The starting design is an antibody Fv modelled against a VapC family toxin from Cyclobacterium, part of a type II toxin-antitoxin system. HC and LC mark the antibody's heavy and light chains, and numbering runs sequentially along each chain rather than following an antibody scheme.

Target: MKYLIDTHILLWYMVGDNRITQDTQTKIENIDNTVFLSNASLWEIAIKLNIGKLKLKGSLTDLEEYLNQKGFIILEFNFEDLETLQTLPFHHQDPFDRMIVSQAKSKSLEIITNDIQVLKYFG

Starting design: VH: QVQLVQSGAEVKKPGASVKVSCKASGYTFTDYYLSWVRQAPGQGLEWMGWIDPKRGVANYAQKLQGRVTMTTDTSTSTAYMELRSLRSDDTAVYYCARRKGRFSTGFLLWGRGTLVTVSS VL: DIQMTQSPSSVSASVGDRVTITCRASQGFDDDLAWYQQKPGKAPKLLIYAADNLESGVPSRFSGSGSGTDFTLTISSLQPEDFATYYCQQEFNGRDTFGGGTKVEIK

Predicted structure:
Amino acid sequence: MKYLIDTHILLWYMVGDNRITQDTQTKIENIDNTVFLSNASLWEIAIKLNIGKLKLKGSLTDLEEYLNQKGFIILEFNFEDLETLQTLPFHHQDPFDRMIVSQAKSKSLEIITNDIQVLKYFG
Amino acid sequence: QVQLVQSGAEVKKPGASVKVSCKASGYTFTDYYLSWVRQAPGQGLEWMGWIDPKRGVANYAQKLQGRVTMTTDTSTSTAYMELRSLRSDDTAVYYCARRKGRFSTGFLLWGRGTLVTVSS
Amino acid sequence: DIQMTQSPSSVSASVGDRVTITCRASQGFDDDLAWYQQKPGKAPKLLIYAADNLESGVPSRFSGSGSGTDFTLTISSLQPEDFATYYCQQEFNGRDTFGGGTKVEIK
């Protein structure tokens, strides 16, 4: 299976937050699954660190090594993703979530999220 | 089974060294720092330091700088804490502990503790 | 280093009592404060993570609250198995600090 996780799922997984369900943890950790992380999530994290809305234990270099060690594949957006974004309905205004949704749709990836607003894009 | 199994109790004389082991099982050893915490009889918890098993880099409590060395053997998933130049006030239970997540504060997983007694 | 001032140092209480324990940090950081229960001869047990999140398997009578420099652990109705020592803990700049502990004793 091919999954795309949103930014909150990543952050919760990194700290061992119990809001990560056993089902989600199994999807992320199963070696037969491919788990993607959008570069939009990384951009969102960097912004939140800069403005003080997120604190990260360790450096961004530590985060990069962790992502590689866990086997997350960083997904860069392309013009197909942007084409999808331009036609995406406005269920909310978060530009990072809207990019992540667009990538999931254009690349036929199953999104992993607990955000009801994000889930509206899939039915 | 996710667990930390520590070496047995030790009795030492002042001026000696002690090396306590902590064997991890049930999780990927290099994914988490391994931390050491001690507790003198009737006293509170005192953080000693942590080691990153992947890099071999350690960070020690300032009070213990120069007397403590933390190491790991990734082939056996085992961490070691060596405390040198022992004094009577080093008598304590020594715990190894692992955080709940790589980037979180709380220690979810604890060894049962190793009593080290320093007496003349 | 952060100083963690925990109060009270001890409390005598009866089964059914509400018990409140406070922890004050000398400075605020990320609100990632943990609470532990420790019984004699045992390792500490994580109760609360990230100030207000109940760890798996911990009874709902335990709760955490607070942010910045002031944090609280509450036991809403004390049970016989809750007589223990409680610690707070925070990490700052890669260094961990524990509060001095609060011993909860039977009255």

The HC CDR3 loop sits at the centre of the interface, running along the target's Met14 to Asn18, with HC Phe103 reaching toward the helix that carries target Asp62 and Tyr66. HC CDR1 and CDR2 meet that helix's charged and polar residues. The LC faces target Lys55 and Lys57, while its framework Tyr49 rests on target Asp17 and Asn18.

Every structure and effect here comes from comparing computer predictions, and none is measured. Each round mutates the incumbent, the best design so far.

## Round 1: LC Gly94

The first mutation puts aspartate in place of LC Gly94, a CDR3 residue with no consistent target contact. The predicted binding outlook is negative. The model cannot place the variant with confidence, and no lost contact explains why. The loop may depend on glycine's flexibility.

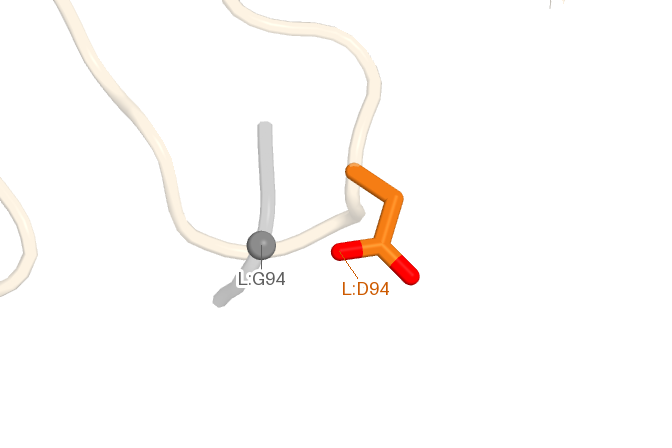
Aspartate in place of LC Gly94, with old side chains gray, new ones orange and target residues blue in all close-ups, though none of the target is near enough to appear here. Throughout, dashed lines are the polar contacts of just the one model drawn; the text counts only contacts that most of the models share.

## Round 2: HC Phe103

Isoleucine goes in place of HC Phe103, which lies against target Met14, Lys57, Asp62 and Tyr66 and shares a backbone hydrogen bond with Met14. This variant is predicted to bind far worse, and its position on the target is uncertain. Isoleucine is hydrophobic too, but its short, branched shape probably cannot fill the space a flat ring does.

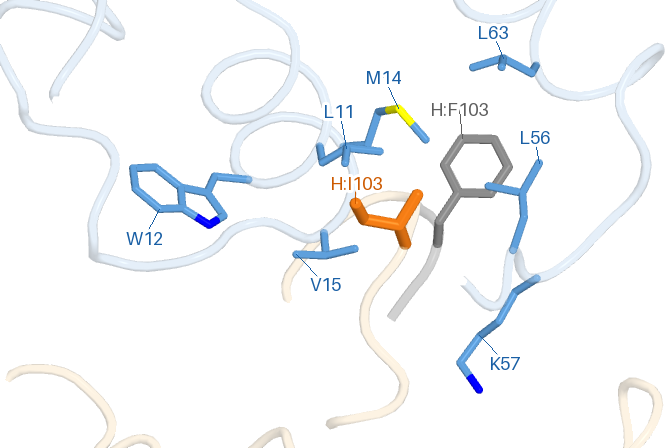
Isoleucine in place of HC Phe103, overlaid on the earlier pose among target residues including Met14, Leu56, Lys57 and Leu63.

## Round 3: HC Asp31 and Ser104

Lysine comes in place of HC Asp31, and threonine in place of HC Ser104. The aspartate hydrogen-bonds to target Gln69 and forms a salt bridge with Lys70, while the serine touches target Val15 and bonds to its backbone.

The modelled complex is likely looser than the incumbent's, and no reliable pose emerges. A lysine facing Lys70 would turn attraction into repulsion, though the threonine could also be responsible.

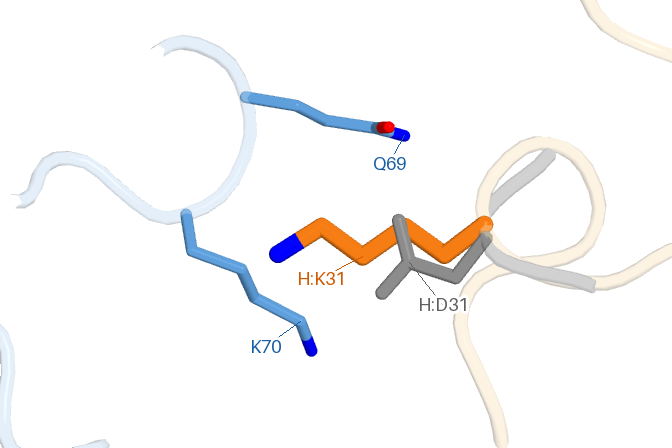
Lysine in place of HC Asp31, overlaid on the earlier pose beside target Gln69 and Lys70.

## Round 4: HC Gly101

Next is leucine in place of HC Gly101, a CDR3 residue that only brushes target Met14, Val15 and Gly16. Of the two designs, the better predicted binder is the incumbent. The variant finds no dependable placement. With the loop so close to the target's backbone, there may be no room for a side chain.

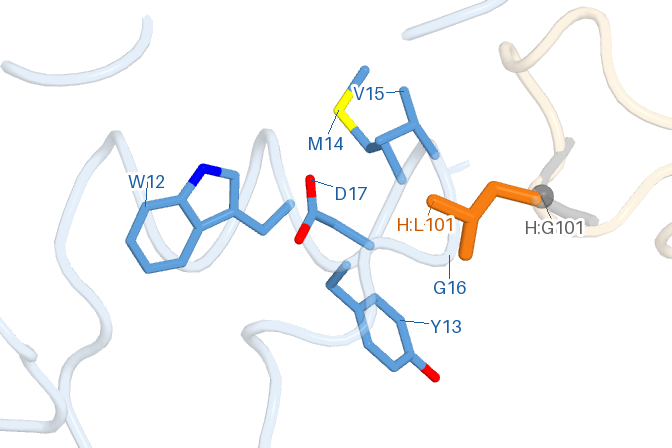
Leucine in place of HC Gly101, overlaid on the earlier pose near target Trp12 to Asp17.

## Round 5: LC Asp32

This round tries tryptophan in place of LC Asp32, which rests against target Lys57 from CDR1. The computed outlook for binding is negative, with the pose left unresolved. An aromatic ring can suit a lysine, but here it adds considerable bulk and removes a nearby negative charge, either of which could hurt.

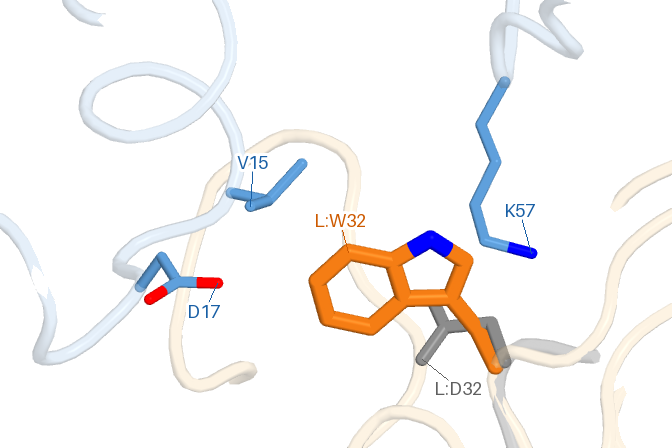
Tryptophan in place of LC Asp32, overlaid on the earlier pose with target Val15, Asp17 and Lys57.

## Round 6: LC Asp30

Glutamine goes in place of LC Asp30, which touches target Lys55 and makes a salt bridge with Lys57. The variant is expected to bind worse, and the model is unsure where it sits. Glutamine can still hydrogen-bond, so the result suggests that charge matters beside these lysines.

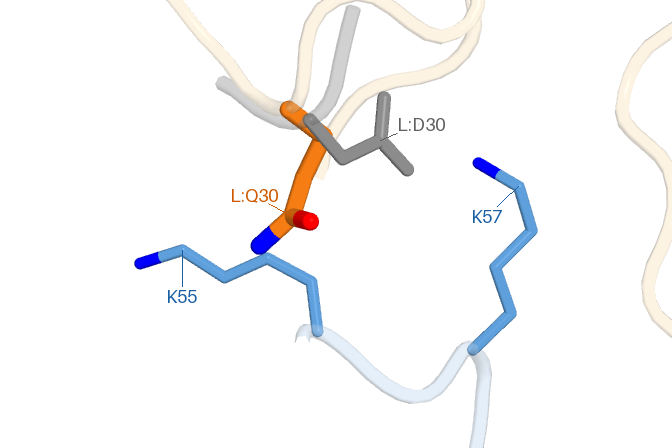
Glutamine in place of LC Asp30, overlaid on the earlier pose next to target Lys55 and Lys57.

## Round 7: HC Phe103

Now leucine stands in place of HC Phe103, the ring set among target Met14, Lys57, Asp62 and Tyr66. The predicted complex is looser than the incumbent's, though the setback is smaller than with isoleucine. Its geometry is again uncertain. Leucine branches farther from the backbone and may mimic phenylalanine better, but neither substitute offers the ring's broad surface.

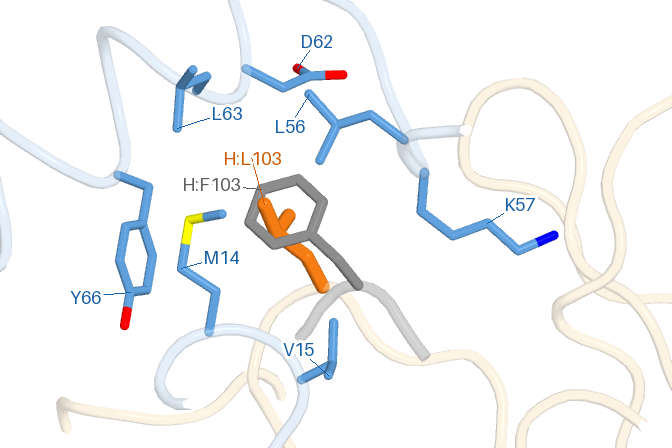
Leucine in place of HC Phe103, with target residues including Met14, Leu56, Leu63 and Tyr66.

## Round 8: LC Asp30

The mutation is tryptophan in place of LC Asp30, the acid beside target Lys55 and Lys57. The prediction prefers the incumbent and gives the variant no trustworthy pose. A large aromatic and a polar amide have now both fallen short here, pointing to the negative charge that both lack.

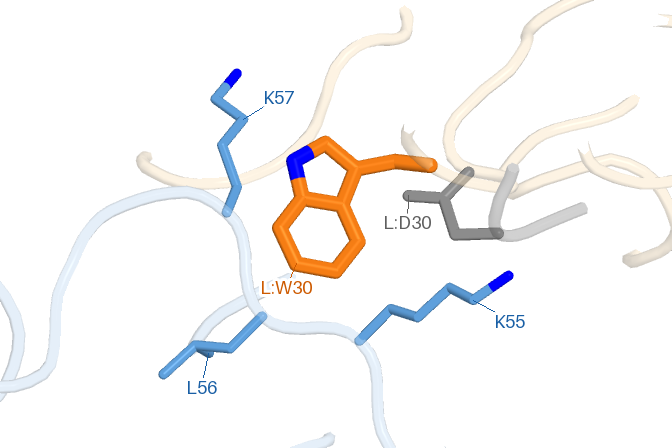
Tryptophan in place of LC Asp30, near target Lys55, Leu56 and Lys57.

## Round 9: LC Glu91

Asparagine goes in place of LC Glu91, which forms a salt bridge from CDR3 to target Lys57. The modelled binding outlook is negative, and the variant's placement is doubtful. Being shorter and neutral, asparagine probably has neither the reach nor the charge to hold that lysine.

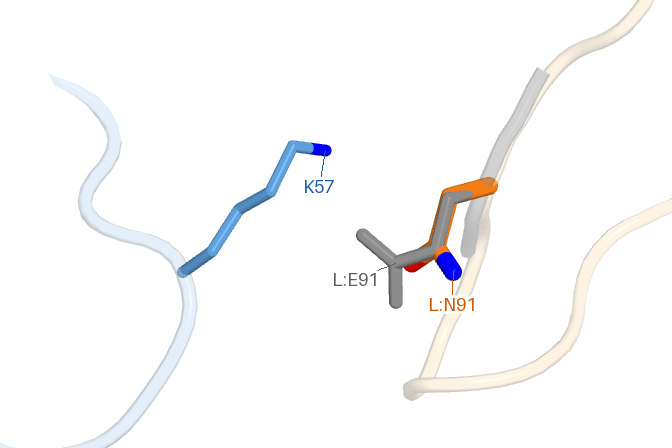
Asparagine in place of LC Glu91, overlaid on the earlier pose with target Lys57.

## Round 10: HC Gly101

Here proline comes in place of HC Gly101, where the loop skims target Met14 to Gly16. The variant is predicted to bind far worse, with no convincing pose. Like leucine, proline adds bulk where space seems scarce. It also restricts the backbone and removes its amide hydrogen, which may explain the heavier penalty.

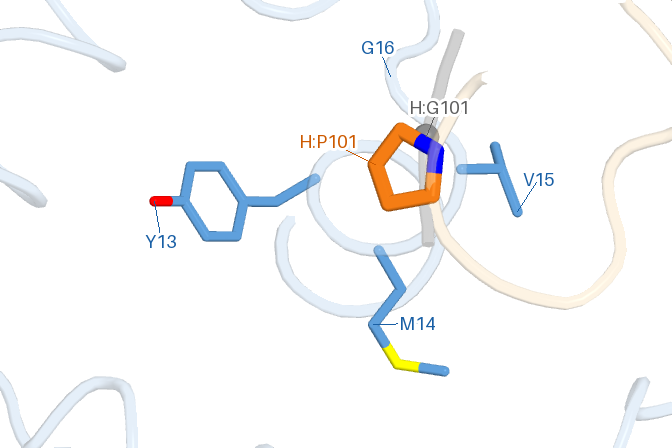
Proline in place of HC Gly101, overlaid on the earlier pose along target Tyr13 to Gly16.

## Round 11: HC Ser104 and LC Asp30

This round pairs alanine in place of HC Ser104 with leucine in place of LC Asp30. The serine bonds to the backbone of target Val15, and the aspartate meets target Lys55 and Lys57.

The complex is expected to be looser than the incumbent's, and its arrangement is unclear. Losing the acid fits the earlier results at LC position 30, but the serine's hydroxyl goes too, and the effects cannot be separated.

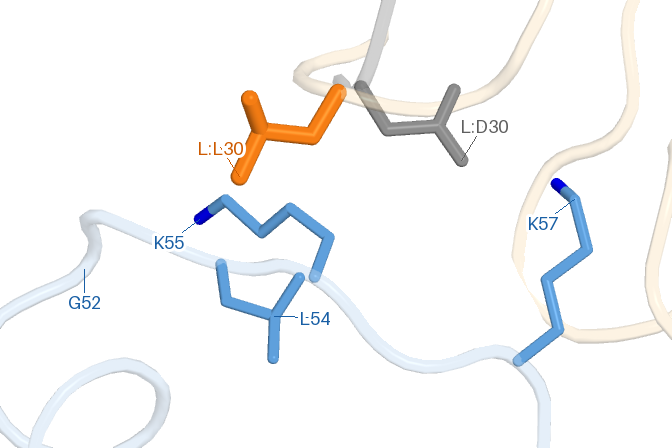
Leucine in place of LC Asp30, overlaid on the earlier pose near target Gly52, Leu54, Lys55 and Lys57.

## Round 12: LC Phe29

Tyrosine goes in place of LC Phe29, a CDR1 ring that leans on target Lys55. Of the two designs, the better predicted binder is the variant, which becomes the incumbent.

The tyrosine only grazes target Lys55 and Lys57, so direct contacts do not explain the gain. Its hydroxyl may suit these polar surroundings or help the loop settle.

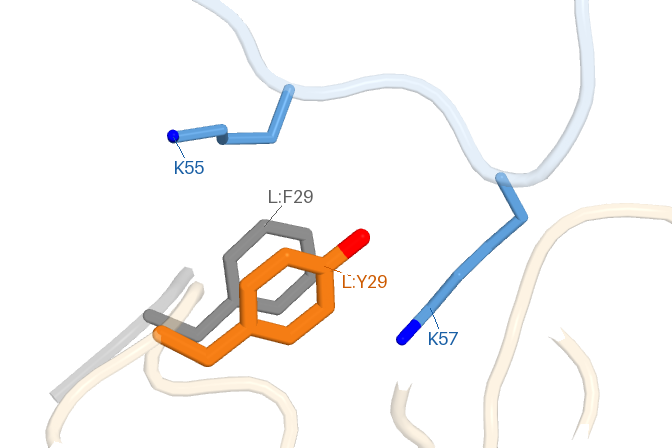
Tyrosine in place of LC Phe29, beside target Lys55 and Lys57.

## Round 13: LC Asn53 and Gly94

On the Tyr29 design, valine goes in place of LC Asn53 in CDR2, and aspartate in place of LC Gly94. Neither original residue touches the target consistently.

The predicted outlook is strongly negative, and the model cannot settle on a pose. The aspartate was unfavorable alone in round 1, but the valine is never tested separately, so its share is unknown.

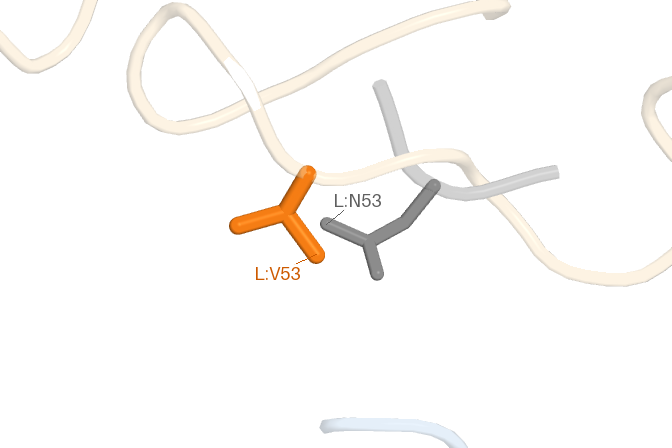
Valine in place of LC Asn53, with no target residue near enough to show.

## Round 14: HC Gly106

Threonine comes in place of HC Gly106, a CDR3 residue with no regular hold on the target. The variant is predicted to bind far better and takes over as incumbent, keeping LC Tyr29.

The threonine makes no lasting contact either, but the surroundings of target Lys57 change. That lysine loses its hydrogen bond with HC Thr105, its salt bridge with LC Asp30 and its contact with LC Asp32. It now lies against HC Tyr33 and Trp50, and close to the like charge of HC Arg99. Threonine probably restrains the loop in a shape that fits better overall, with aromatic rings covering the lysine's long side chain.

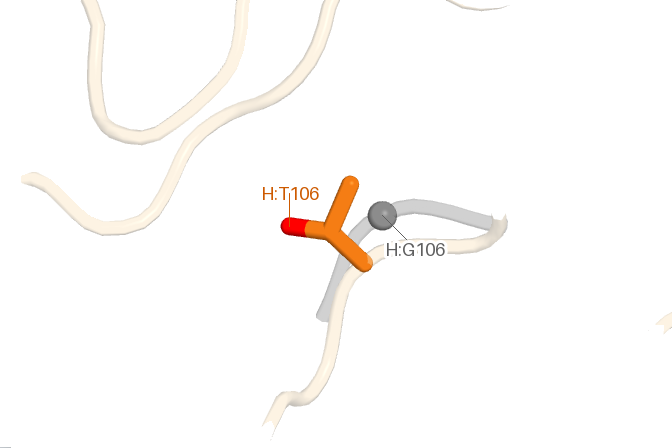
Threonine in place of HC Gly106, with the old binder overlaid on the new pose and no target residue near enough to show.

## Round 15: HC Trp50 and Arg55

Both mutations fall in CDR2: tyrosine in place of HC Trp50 and histidine in place of HC Arg55. The tryptophan lies against target Lys57, and the arginine forms salt bridges with target Asp62 and Glu65. The modelled complex is likely tighter than the incumbent's, so both are carried forward.

Tyrosine keeps the contact with Lys57. Histidine gives up the salt bridges for a hydrogen bond to Glu65, and neighbouring HC Lys54 gains a salt bridge to that same glutamate. The smaller residues may let the loop sit more comfortably, but neither can be credited alone.

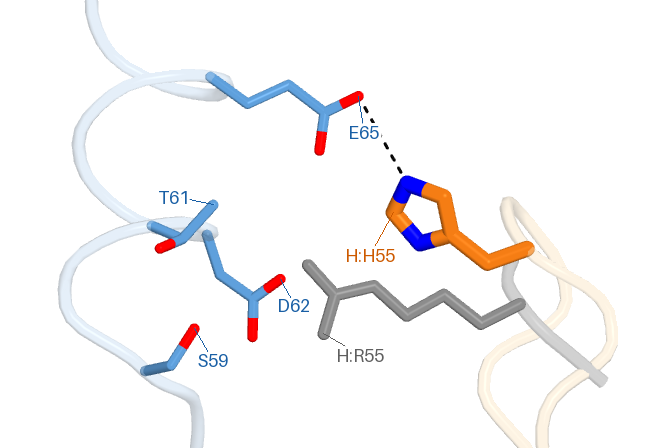
Histidine in place of HC Arg55, near target Ser59, Thr61, Asp62 and Glu65.

## Round 16: HC Arg102

Glutamate goes in place of HC Arg102, which rests on target Tyr66 and makes a backbone hydrogen bond with Met14. The stronger predicted binder of the two is the incumbent.

Glutamate keeps those contacts and adds a salt bridge to target Lys70, but the bridge between HC Lys54 and target Glu65 disappears. The charge reversal may upset the balance along this partly acidic helix by more than the new pairing repays.

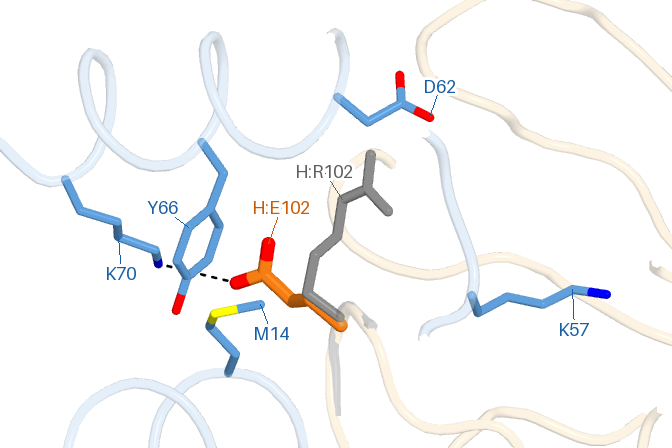
Glutamate in place of HC Arg102, with target Met14, Lys57, Asp62, Tyr66 and Lys70.

## What this target wants

The best design overall comes from round 15 and carries LC Tyr29 with HC Tyr50, His55 and Thr106. It is predicted to bind far better than the start, and its interface is modelled with confidence.

Final design: VH: QVQLVQSGAEVKKPGASVKVSCKASGYTFTDYYLSWVRQAPGQGLEWMGYIDPKHGVANYAQKLQGRVTMTTDTSTSTAYMELRSLRSDDTAVYYCARRKGRFSTTFLLWGRGTLVTVSS VL: DIQMTQSPSSVSASVGDRVTITCRASQGYDDDLAWYQQKPGKAPKLLIYAADNLESGVPSRFSGSGSGTDFTLTISSLQPEDFATYYCQQEFNGRDTFGGGTKVEIK

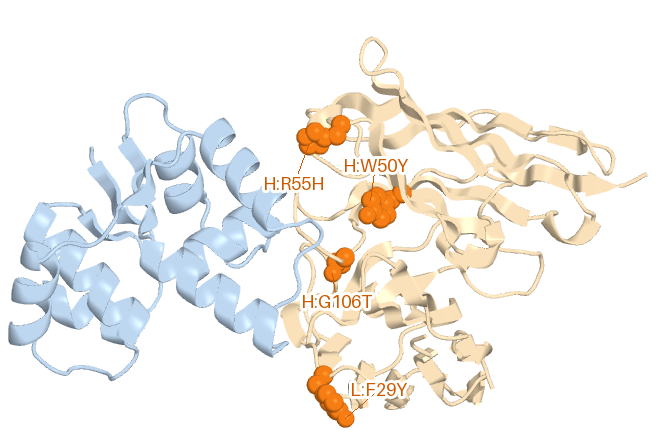
The whole final complex, with the target pale blue, the binder pale orange and side chains that differ from the start as orange spheres.

The predictions favor an HC CDR3 that pairs its backbone with target Met14 and Val15. That calls for glycine at HC 101 and phenylalanine at HC 103, whose ring ends up against target Met14, Leu56, Asp62, Leu63 and Tyr66. Threonine at HC 106 appears to support this arrangement indirectly.

Around the target's lysines, the models favor acids and well-placed aromatics. LC Asp30 and Asp32 pair with Lys55, and HC Asp31 with Lys70. Lys57 takes a salt bridge from LC Glu91, packing from HC Tyr33 and Tyr50, and a hydrogen bond from the backbone of LC Gly94. Polar partners complete the rim: HC Lys54 and His55 for target Glu65, HC Lys100 with LC Tyr49 and Glu55 for target Asn18, and LC Asn53 for target Arg19.

The predictions argue against removing the LC acids, replacing HC Gly101 or LC Gly94, trading the HC Phe103 ring for an aliphatic side chain, or reversing the charge of HC Arg102, even to gain a salt bridge.